An arginine stands at the centre of this site, its long, positively charged side chain reachable by acids, amides and greasy groups alike. More arginines flank it on the same helix, and beyond them lie a leucine, a methionine and a tyrosine. The target was a GntR family transcriptional regulator from actinomycetes, possibly only one domain of it. The binder was a minibinder of 91 residues. Structures and outcomes alike were computed, not measured, so experiments might show something different.

Target: MLTSMDAYQDSYRFRLTIEPAALLEPGFVLDREALETARAQQRRLVDGDIRTIGNAQLYDLNSRFHEAVMACSRNTFFIDALRRVDRLRRLMEYRRSLQRDRALVRCAEHVEIADLLLAGKRAEASAYLREHLSSVGVEKASRPDG
Starting binder: FYEKLAKLRAKVVKMVREYKRKNSGSGEEKYKEDREFLDEVMDMANDELFKIIDELYGDEDLSEEEKEERFDEILELMEDLQDYVEEVLRQ

Predicted complex (target, then binder):
Amino acid sequence: MLTSMDAYQDSYRFRLTIEPAALLEPGFVLDREALETARAQQRRLVDGDIRTIGNAQLYDLNSRFHEAVMACSRNTFFIDALRRVDRLRRLMEYRRSLQRDRALVRCAEHVEIADLLLAGKRAEASAYLREHLSSVGVEKASRPDG
Amino acid sequence: FYEKLAKLRAKVVKMVREYKRKNSGSGEEKYKEDREFLDEVMDMANDELFKIIDELYGDEDLSEEEKEERFDEILELMEDLQDYVEEVLRQ
Repeated sequence: MLTSMDAYQDSYRFRLTIEPAALLEPGFVLDREALETARAQQRRLVDGDIRTIGNAQLYDLNSRFHEAVMACSRNTFFIDALRRVDRLRRLMEYRRSLQRDRALVRCAEHVEIADLLLAGKRAEASAYLREHLSSVGVEKASRPDG
Repeated sequence: FYEKLAKLRAKVVKMVREYKRKNSGSGEEKYKEDREFLDEVMDMANDELFKIIDELYGDEDLSEEEKEERFDEILELMEDLQDYVEEVLRQ
């Protein structure tokens, strides 16, 4: 049986496999309005809102961003799988203590991913998303207790 | 703590039963509606469990071991609820 740390690490390995691949799906169709909305939400966090919103809302906005990106894949299996994993991951994230300075950096990375997608640079967005998820996973896995 | 978990489980069961009573259709629209319902119910459950987690880690009377045990029960409940809703929707 996996420990909660092992399950948490597995969730990031899952995301690392699935999310960058979703941007390269043959049926990918950019939903510009949804992506622009998600980008604006992340930009407001970067611009200062991250210091005033509650933890639950911050985690929700993070999930909404990745789900909006994944929805562009038009493949409901990707979308549904991410949501199932995210519901558990969000709960495990709370145990690991929220560090708003680090979350700010991740929100800025979200804006960059959105910019690349809106510019039509899917392959670059996929590669950047992979680096984003890899660095987040390493950062969170290196905490001693959880 | 345990009272709150029991209330959440009961609420989910009630929502699922009411949904199934009202949504007896078939075909592609049913599949889409079922996915939307699953997301709605599980988003509500997630939000409630997050509040319970917040109270748990704010409780200075609990040891770290007690907090970890209760956190594991929260994760188990979340997974049980997902499985329950998905199973009922398959039928």

The central arginine was the target's Arg87. In the starting model the binder met it with helix 2 and helix 3. From helix 2, Asp39 formed a salt bridge with it, Met42 packed on it, and Asn46 hydrogen-bonded to its backbone; from helix 3, Met78 and Gln82 packed on it. Nearby, the binder's Asp83 and Glu86 paired with the target's Arg84, and its Phe50, Ile53, Asp54 and Tyr57 gathered around the target's Tyr94. Each candidate below was built on the template, the best design so far.

The first candidate carried four substitutions in helix 2: p.Asp39Tyr, p.Phe50Tyr, p.Ile53Trp and p.Tyr57Gln. Asp39 had bridged the target's Arg83 and Arg87, Phe50 had packed on Ala56 and Tyr94, Ile53 on Leu91 and Tyr94, and Tyr57 on Tyr94 and Arg95. With all four in place, predicted binding was about the same as for the template, which was kept. Tyr39 now hydrogen-bonded to the target's Asp80, Tyr50 reached Arg90 and Leu91 as well, Trp53 moved onto Arg95, and Gln57 kept only Tyr94. Gains and losses probably offset one another.

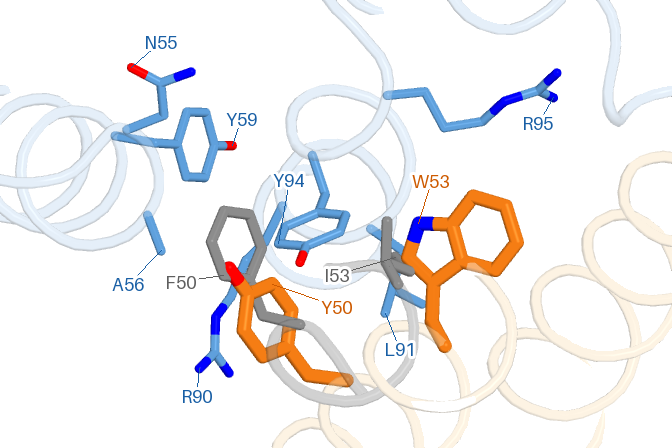
Close-up of p.Phe50Tyr and p.Ile53Trp near the target's Ala56, Arg90, Leu91, Tyr94 and Arg95, with the old side chains gray, the new ones orange and the target's residues blue. These views use one predicted model apiece and draw its polar contacts as dashes; the discussion ignores those that don't recur across predictions.

The second candidate made one substitution, p.Leu38Lys, in helix 2, where the leucine had only grazed the target's Arg87. Provided the lysine was present, the binder's hold on the target was predicted to tighten, and this design became the template. Lys38 formed a salt bridge with the target's Asp80. A positive charge facing an acid is the likely reason, since nothing else was substituted.

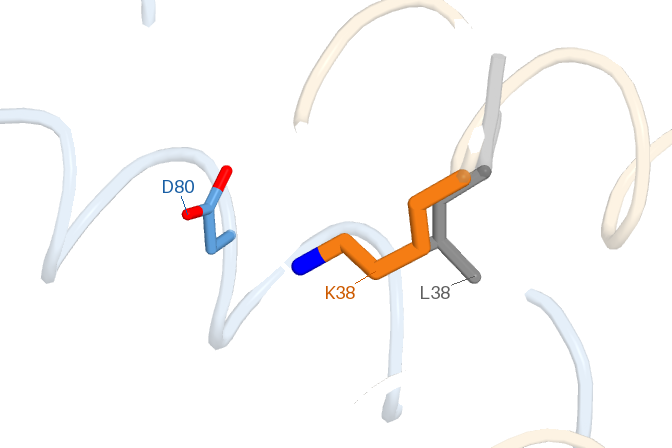
Close-up of p.Leu38Lys beside the target's Asp80.

Next came p.Met42Phe in helix 2 with p.Glu73Asp and p.Glu79Met in helix 3. Met42 had packed on the target's Arg87, Glu73 had touched nothing steadily, and Glu79 had come only marginally near Arg84 and Leu88. Next to the template, this variant was predicted to bind the target better, and it became the new template. Phe42 still packed on Arg87, while Met79 packed on the target's Met1 and Leu88. The binder's Tyr31 also took over contact with Asp80 from Arg35. The added greasy contact at 79 may have helped, but the three substitutions were not separated.

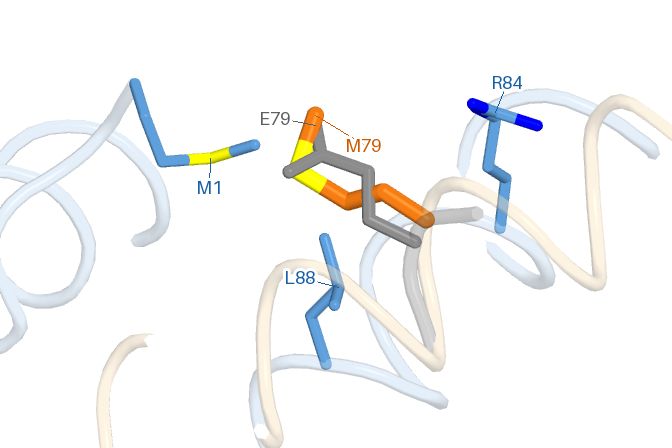
Close-up of p.Glu79Met near the target's Met1, Arg84 and Leu88.

The following candidate tested p.Tyr57Leu alone, near the end of helix 2. Tyr57 had packed on the target's Arg95 and hydrogen-bonded to it. Where the leucine was introduced, the binder's computed affinity was preserved, and the template stayed as it was. Leu57 kept the packing on Arg95 but not the hydrogen bond, which suggests that this polar contact added little.

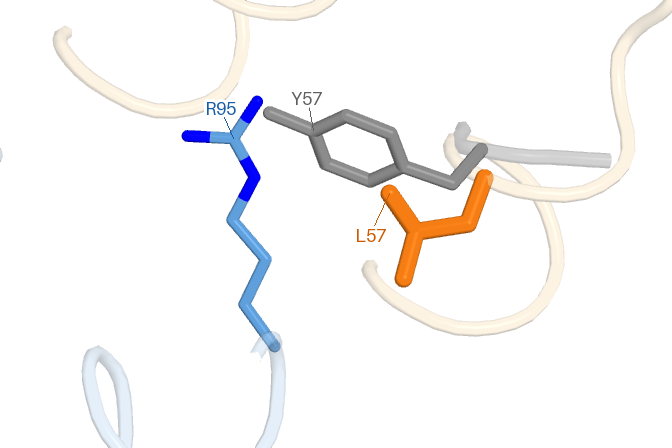
Close-up of p.Tyr57Leu beside the target's Arg95.

Another candidate combined p.Phe42Leu, p.Asp43Glu and p.Asn46Leu in helix 2 with p.Asp72Lys in helix 3. Phe42 had packed on the target's Arg87; Asp43 had bridged Arg90 while lying close to the like-charged Asp60; Asn46 had only skimmed Arg87, Arg90 and Leu91; and Asp72 had lightly met Leu2, Thr3 and Ser4. With these four in place, predicted binding was weaker than for the template, which was retained. Leu42 still packed on Arg87, Glu43 bridged both Arg87 and Arg90, and Leu46 packed on all three of its neighbors. The binder's Tyr31 lost its contacts with Thr76 and Asp80. The local contacts do not explain the loss.

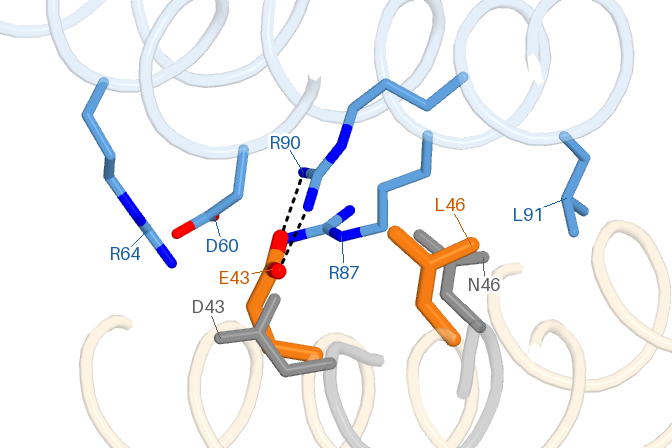
Close-up of p.Asp43Glu and p.Asn46Leu near the target's Asp60, Arg64, Arg87, Arg90 and Leu91.

Then p.Phe71Thr was tried by itself in helix 3. Phe71 had packed on the target's Ser4, Leu91, Met92 and Arg95. Provided the threonine was present, the binder's hold on the target was predicted to loosen greatly, so the template was unchanged. Thr71 kept only Arg95. A small side chain probably could not replace the broad greasy contact of the phenylalanine.

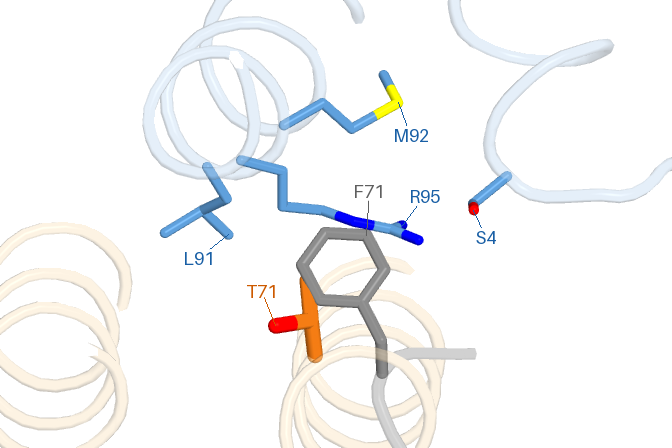
Close-up of p.Phe71Thr near the target's Ser4, Leu91, Met92 and Arg95.

The next candidate joined p.Arg35Trp in helix 2 to p.Phe71Asp and p.Glu76Leu in helix 3. Arg35 had packed on the target's Ile79 and Arg83 despite sharing the latter's charge, Phe71 had made the four contacts just described, and Glu76 had just reached Met1. Next to the template, this variant was predicted to bind the target worse, and it was set aside. Trp35 kept both neighbors and Leu76 changed little, but Asp71 only grazed Ser4. The lost packing at 71 may account for much of the result, though the three were not tested apart.

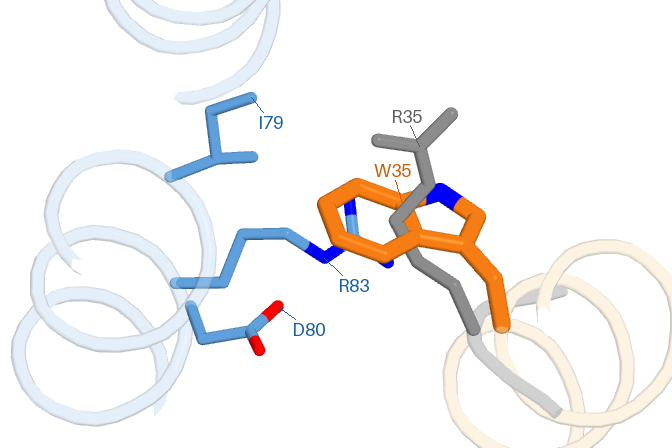
Close-up of p.Arg35Trp near the target's Ile79, Asp80 and Arg83.

Four substitutions followed together: p.Phe50Val and p.Asp54Glu in helix 2, p.Met78Phe and p.Glu86Ile in helix 3. Phe50 had packed on the target's Ala56, Arg90, Leu91 and Tyr94; Asp54 had packed on and hydrogen-bonded to Tyr94; Met78 had packed on Arg87, Leu88 and Leu91; and Glu86 had bridged Arg84. Where these were made, the binder's computed affinity slipped badly, and the template stood. Val50 lost Ala56 and Leu91, and Ile86 lost its salt bridge, whereas Glu54 and Phe78 kept their contacts. A smaller side chain at 50 and a missing charge at 86 are both plausible causes.

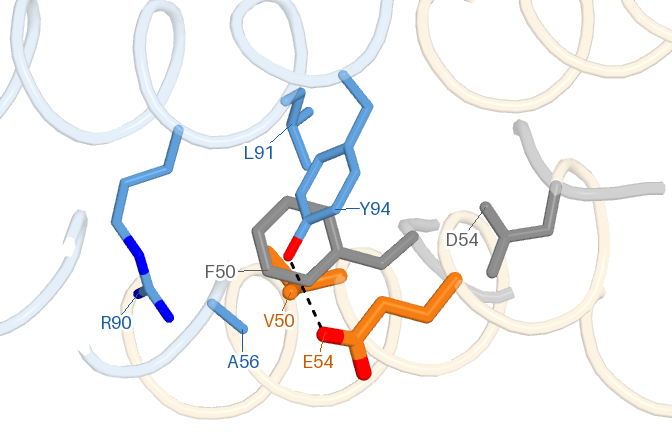
Close-up of p.Phe50Val and p.Asp54Glu near the target's Ala56, Arg90, Leu91 and Tyr94.

A further candidate held p.Ile53Tyr in helix 2 and p.Asp72Tyr, p.Ile74Glu and p.Asp83Asn in helix 3. Ile53 had packed on the target's Leu91 and Tyr94, Asp72 had been marginal to Leu2, Thr3 and Ser4, Ile74 had been marginal to Leu91, and Asp83 had bridged Arg84. With the set in place, predicted binding was much weaker than for the template, which was kept. Tyr53 exchanged Leu91 for Arg95, Tyr72 gained packing on Thr3 and Ser4 and a hydrogen bond to the backbone of Ser4, and Asn83 held Arg84 by a hydrogen bond instead of a salt bridge. The new contacts evidently did not compensate, but the cause cannot be assigned.

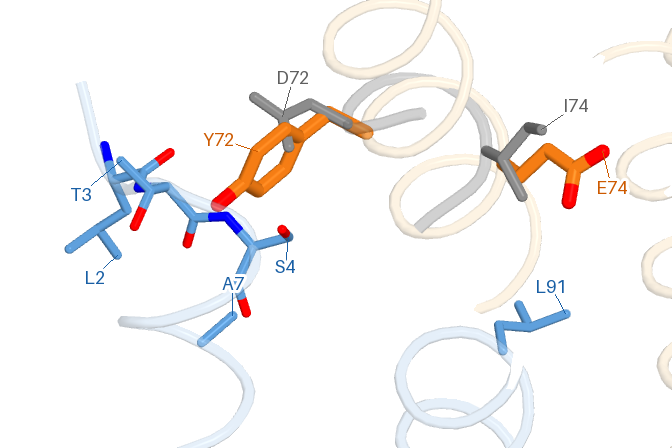
Close-up of p.Asp72Tyr and p.Ile74Glu near the target's Leu2, Thr3, Ser4, Ala7 and Leu91.

The candidate after that paired p.Tyr57Asn in helix 2 with p.Asp72Glu, p.Met78Tyr and p.Gln82His in helix 3. Tyr57 had packed on and hydrogen-bonded to the target's Arg95; Asp72 and Met78 had the contacts already given; and Gln82 had packed on Arg84 and Arg87, with hydrogen bonds to Arg87 and to the backbone of Arg84. Provided all four were present, the binder's hold on the target was predicted to loosen, and the template remained. Asn57 kept hydrogen bonds to Arg95 but not the packing, Glu72 and Tyr78 kept their neighbors, and His82 lost Arg87 altogether. That last loss may have mattered.

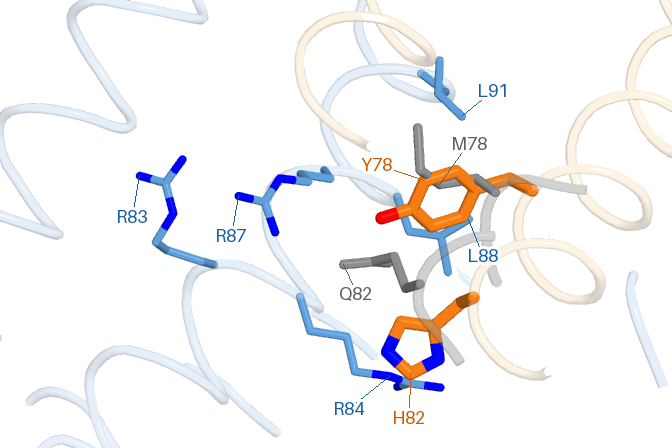
Close-up of p.Met78Tyr and p.Gln82His near the target's Arg83, Arg84, Arg87, Leu88 and Leu91.

Away from the interface, p.Met15Gln was tried alone in helix 1, where the methionine had no steady contact with the target. Next to the template, this variant was predicted to bind equally well, and the template was not replaced. Gln15 made no steady contact either, which fits a position remote from the site.

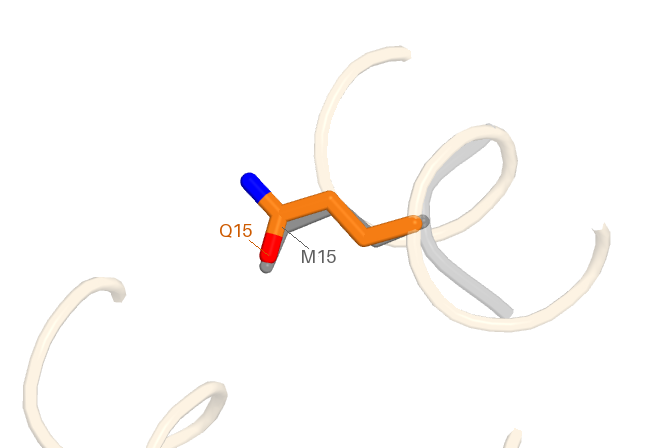
Close-up of p.Met15Gln, with no target residue close enough to be drawn.

Another set comprised p.Phe42Ala, p.Asp54Asn and p.Tyr57Lys in helix 2 and p.Gln82Asn in helix 3. Phe42 had packed on the target's Arg87, Asp54 had engaged Tyr94, Tyr57 had engaged Arg95, and Gln82 had engaged Arg84 and Arg87. Where the four were made, the binder's computed affinity fell sharply, and the template was kept. The model offered no placement reliable enough to read new contacts from. Lys57 would bring a positive charge towards Arg95, a possible but unproven contributor.

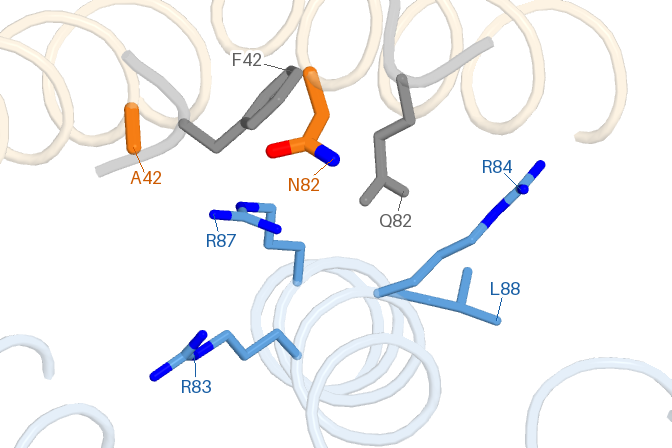
Close-up of p.Gln82Asn and p.Phe42Ala near the target's Arg83, Arg84, Arg87 and Leu88.

Three helix 2 substitutions came next: p.Tyr31Gln, p.Asp39Tyr and p.Asp54Met. Tyr31 had packed on the target's Thr76 and Asp80 and hydrogen-bonded to the latter, Asp39 had bridged Arg83 and Arg87, and Asp54 had packed on and hydrogen-bonded to Tyr94. With them in place, predicted binding was far weaker than for the template, which stayed. No trustworthy arrangement emerged, so the new contacts are unknown. Two acids were lost, yet p.Asp39Tyr had also been present in the first candidate without a predicted loss, so it may not be the cause.

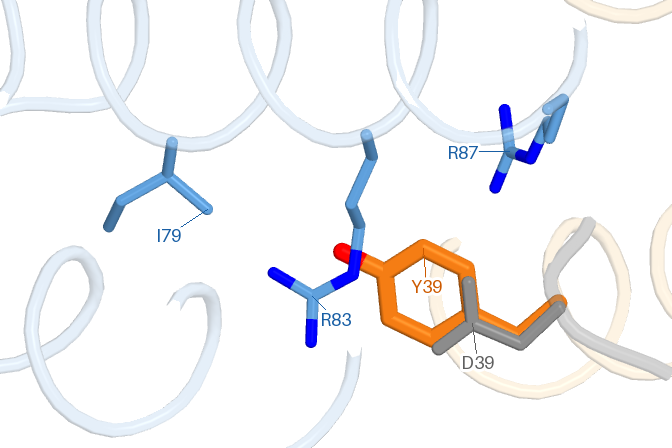
Close-up of p.Asp39Tyr, laid onto the earlier design's pose, near the target's Ile79, Arg83 and Arg87.

The next candidate contained p.Asn46Leu and p.Phe50Leu in helix 2 and p.Glu86Thr in helix 3. Asn46 had come only lightly against the target's Arg87, Arg90 and Leu91; Phe50 had packed on Ala56, Arg90, Leu91 and Tyr94; and Glu86 had bridged Arg84. Provided the three were present, the binder's hold on the target was predicted to loosen severely, and the template was left alone. The predicted complex was too uncertain to interpret. Losing the aromatic ring at 50 and the charge at 86 may both have contributed.

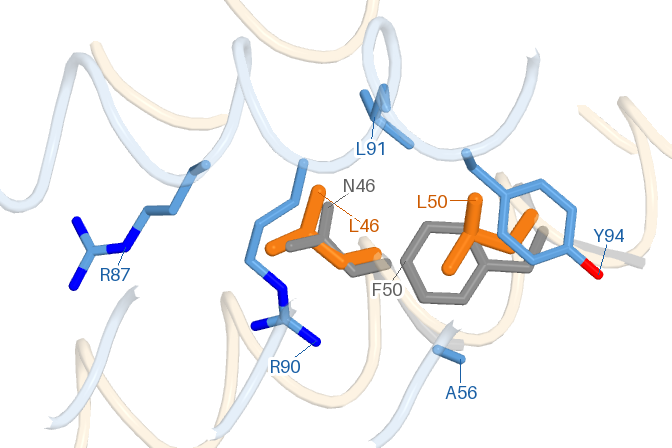
Close-up of p.Phe50Leu and p.Asn46Leu, laid onto the earlier design's pose, near the target's Ala56, Arg87, Arg90, Leu91 and Tyr94.

Then p.Asn46Ile and p.Phe50Tyr in helix 2 were combined with p.Glu68Lys and p.Asp72Ala in helix 3. Asn46, Phe50 and Asp72 had the contacts already described, and Glu68 had hydrogen-bonded to the target's Ser4 and bridged Arg95. Next to the template, this variant was predicted to bind the target better, and it became the template. Ile46 packed firmly on Arg87, Arg90 and Leu91; Tyr50 kept Ala56, Leu91 and Tyr94; Lys68 had no steady contact; and Ala72 only grazed Leu2. The greasy packing at 46 is a reasonable explanation, though the four were not separated.

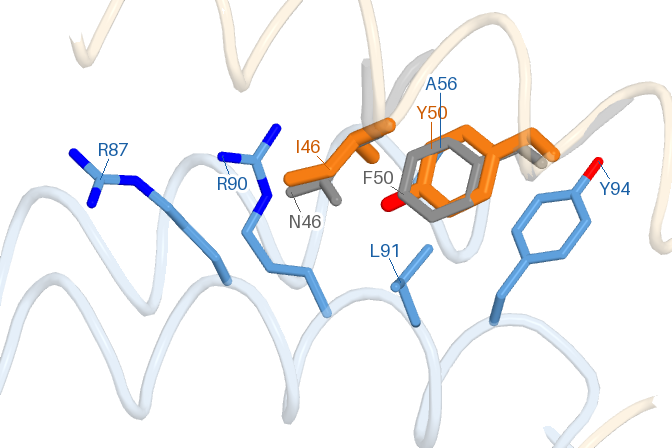
Close-up of p.Phe50Tyr and p.Asn46Ile near the target's Ala56, Arg87, Arg90, Leu91 and Tyr94.

On this template, p.Tyr50Phe and p.Tyr57Val in helix 2 were joined by p.Leu75His in helix 3. Tyr50 had packed on the target's Ala56, Leu91 and Tyr94, Tyr57 on Arg95, and Leu75 on Leu91 and Met92. Where these were made, the binder's computed affinity slipped, and the template was retained. Phe50 kept its packing, and its backbone hydrogen-bonded to Tyr94; Val57 kept Arg95; but His75 left Leu91 and Met92 for Thr3. Replacing a greasy side chain with a more polar one at 75 is the likeliest weakness.

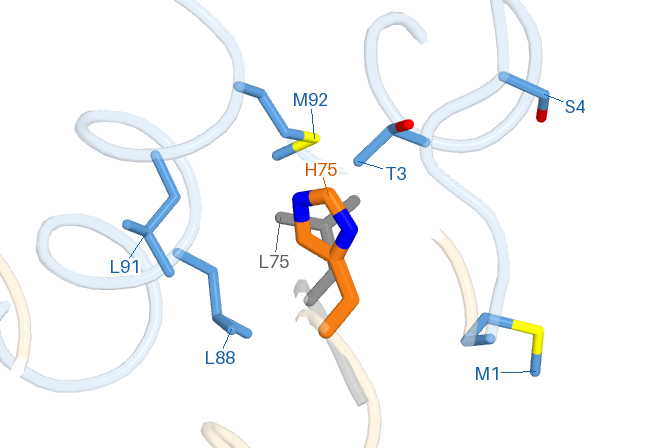
Close-up of p.Leu75His near the target's Met1, Thr3, Ser4, Leu88, Leu91 and Met92.

A different trio was p.Phe42Arg and p.Asp43Gln in helix 2 with p.Phe71Tyr in helix 3. Phe42 had packed on the target's Arg87, Asp43 had bridged Arg90 while close to Asp60, and Phe71 had packed on Met92. With the trio in place, predicted binding was far weaker than for the template, which was kept. The model could not settle on a dependable complex. Bringing an arginine towards Arg87 while removing an acid near Arg90 would be expected to worsen charge repulsion.

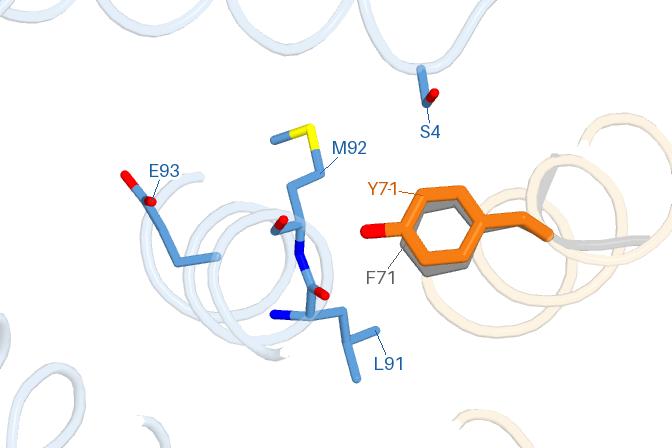
Close-up of p.Phe71Tyr, laid onto the earlier design's pose, near the target's Ser4, Leu91, Met92 and Glu93.

The following candidate made p.Ile46Asn in helix 2 and p.Met78Tyr and p.Gln82His in helix 3. Ile46 had packed on the target's Arg87, Arg90 and Leu91, Met78 on Leu88 and Leu91, and Gln82 had packed on and hydrogen-bonded around Arg84 and Arg87. Provided these were present, the binder's hold on the target was predicted to loosen greatly, and the template stood. Asn46 kept only Leu91, Tyr78 gained Arg87, and His82 kept only packing on Arg84. The binder's Asp43 and Glu86 also lost their salt bridges. Less greasy contact at 46 and fewer polar contacts at 82 may both have weakened the fit.

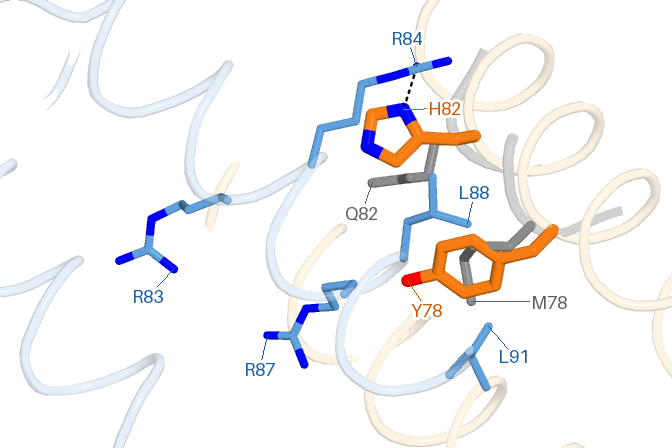
Close-up of p.Gln82His and p.Met78Tyr near the target's Arg83, Arg84, Arg87, Leu88 and Leu91.

One more candidate combined p.Phe42Ile in helix 2 with p.Leu75Pro and p.Glu86Lys in helix 3. Phe42 had packed on the target's Arg87, Leu75 on Leu91 and Met92, and Glu86 had bridged Arg84. Next to the template, this variant was predicted to bind the target far worse, and it was not carried forward. No credible set of new contacts was obtained. Proline commonly disrupts helices, and Lys86 would set like charge towards Arg84; either could have contributed.

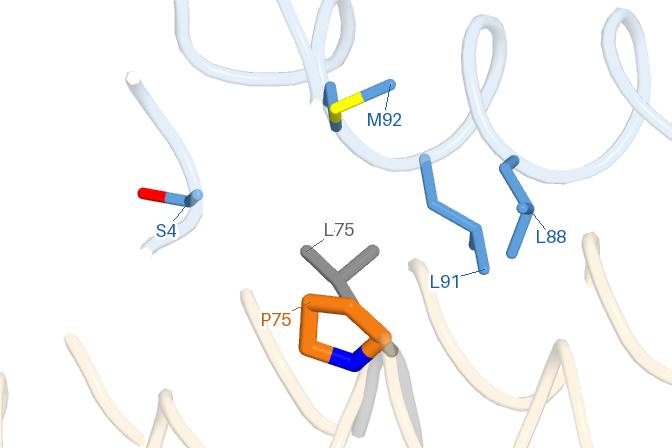
Close-up of p.Leu75Pro, laid onto the earlier design's pose, near the target's Ser4, Leu88, Leu91 and Met92.

The overall best was therefore the candidate that introduced p.Asn46Ile, p.Phe50Tyr, p.Glu68Lys and p.Asp72Ala, on top of p.Leu38Lys, p.Met42Phe, p.Glu73Asp and p.Glu79Met. Its binding was predicted to be far stronger than that of the starting design.

Final binder: FYEKLAKLRAKVVKMVREYKRKNSGSGEEKYKEDREFKDEVFDMAIDELYKIIDELYGDEDLSEEEKKERFADILELMMDLQDYVEEVLRQ

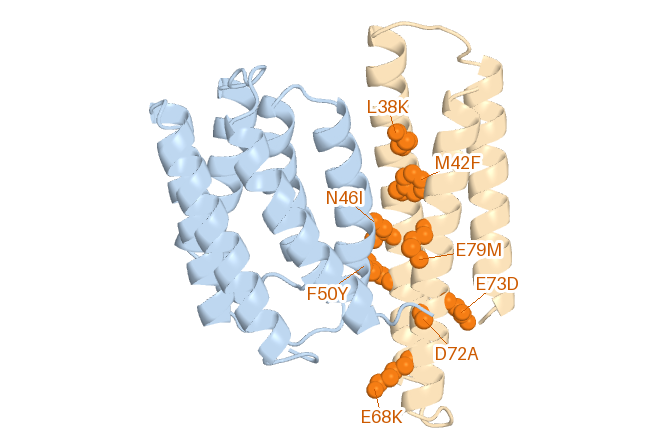
The whole final complex, with the target pale blue, the binder pale orange and the side chains that differ from the start shown as orange spheres.

For this target, the predictions favor a binder that combines greasy packing with well-placed charge. The clearest lessons come from substitutions tested alone. Position 38 favored lysine, opposite the target's Asp80. Position 71 favored phenylalanine over threonine; aspartate and tyrosine there appeared only in weaker combinations. Position 57 tolerated leucine, so its hydrogen bond to Arg95 seemed dispensable, and position 15 tolerated glutamine.

The rest is less certain, because the substitutions came in groups. At position 42, phenylalanine against Arg87 was favored, and leucine, isoleucine, alanine and arginine all appeared in weaker designs. At 46, isoleucine did well and a return to asparagine did not, but leucine also sat in two weaker designs, so greasiness alone may not suffice. At 50, a large aromatic ring looked preferable to valine or leucine, with no clear choice between phenylalanine and tyrosine. At 75, leucine was favored over histidine and proline.

Around the target's arginines, the predictions favor keeping Asp43, Asp83 and Glu86 as acids, and Gln82 as glutamine. Every replacement at these positions fell in a weaker design, although none was isolated. Not every acid was needed: Glu68 became lysine in the best design despite losing its contacts with Ser4 and Arg95. The main things to avoid are shrinking the greasy side chains that cover Leu91 and Met92, placing positive charge against the arginines, and assuming that a new contact will repay the loss of an old one.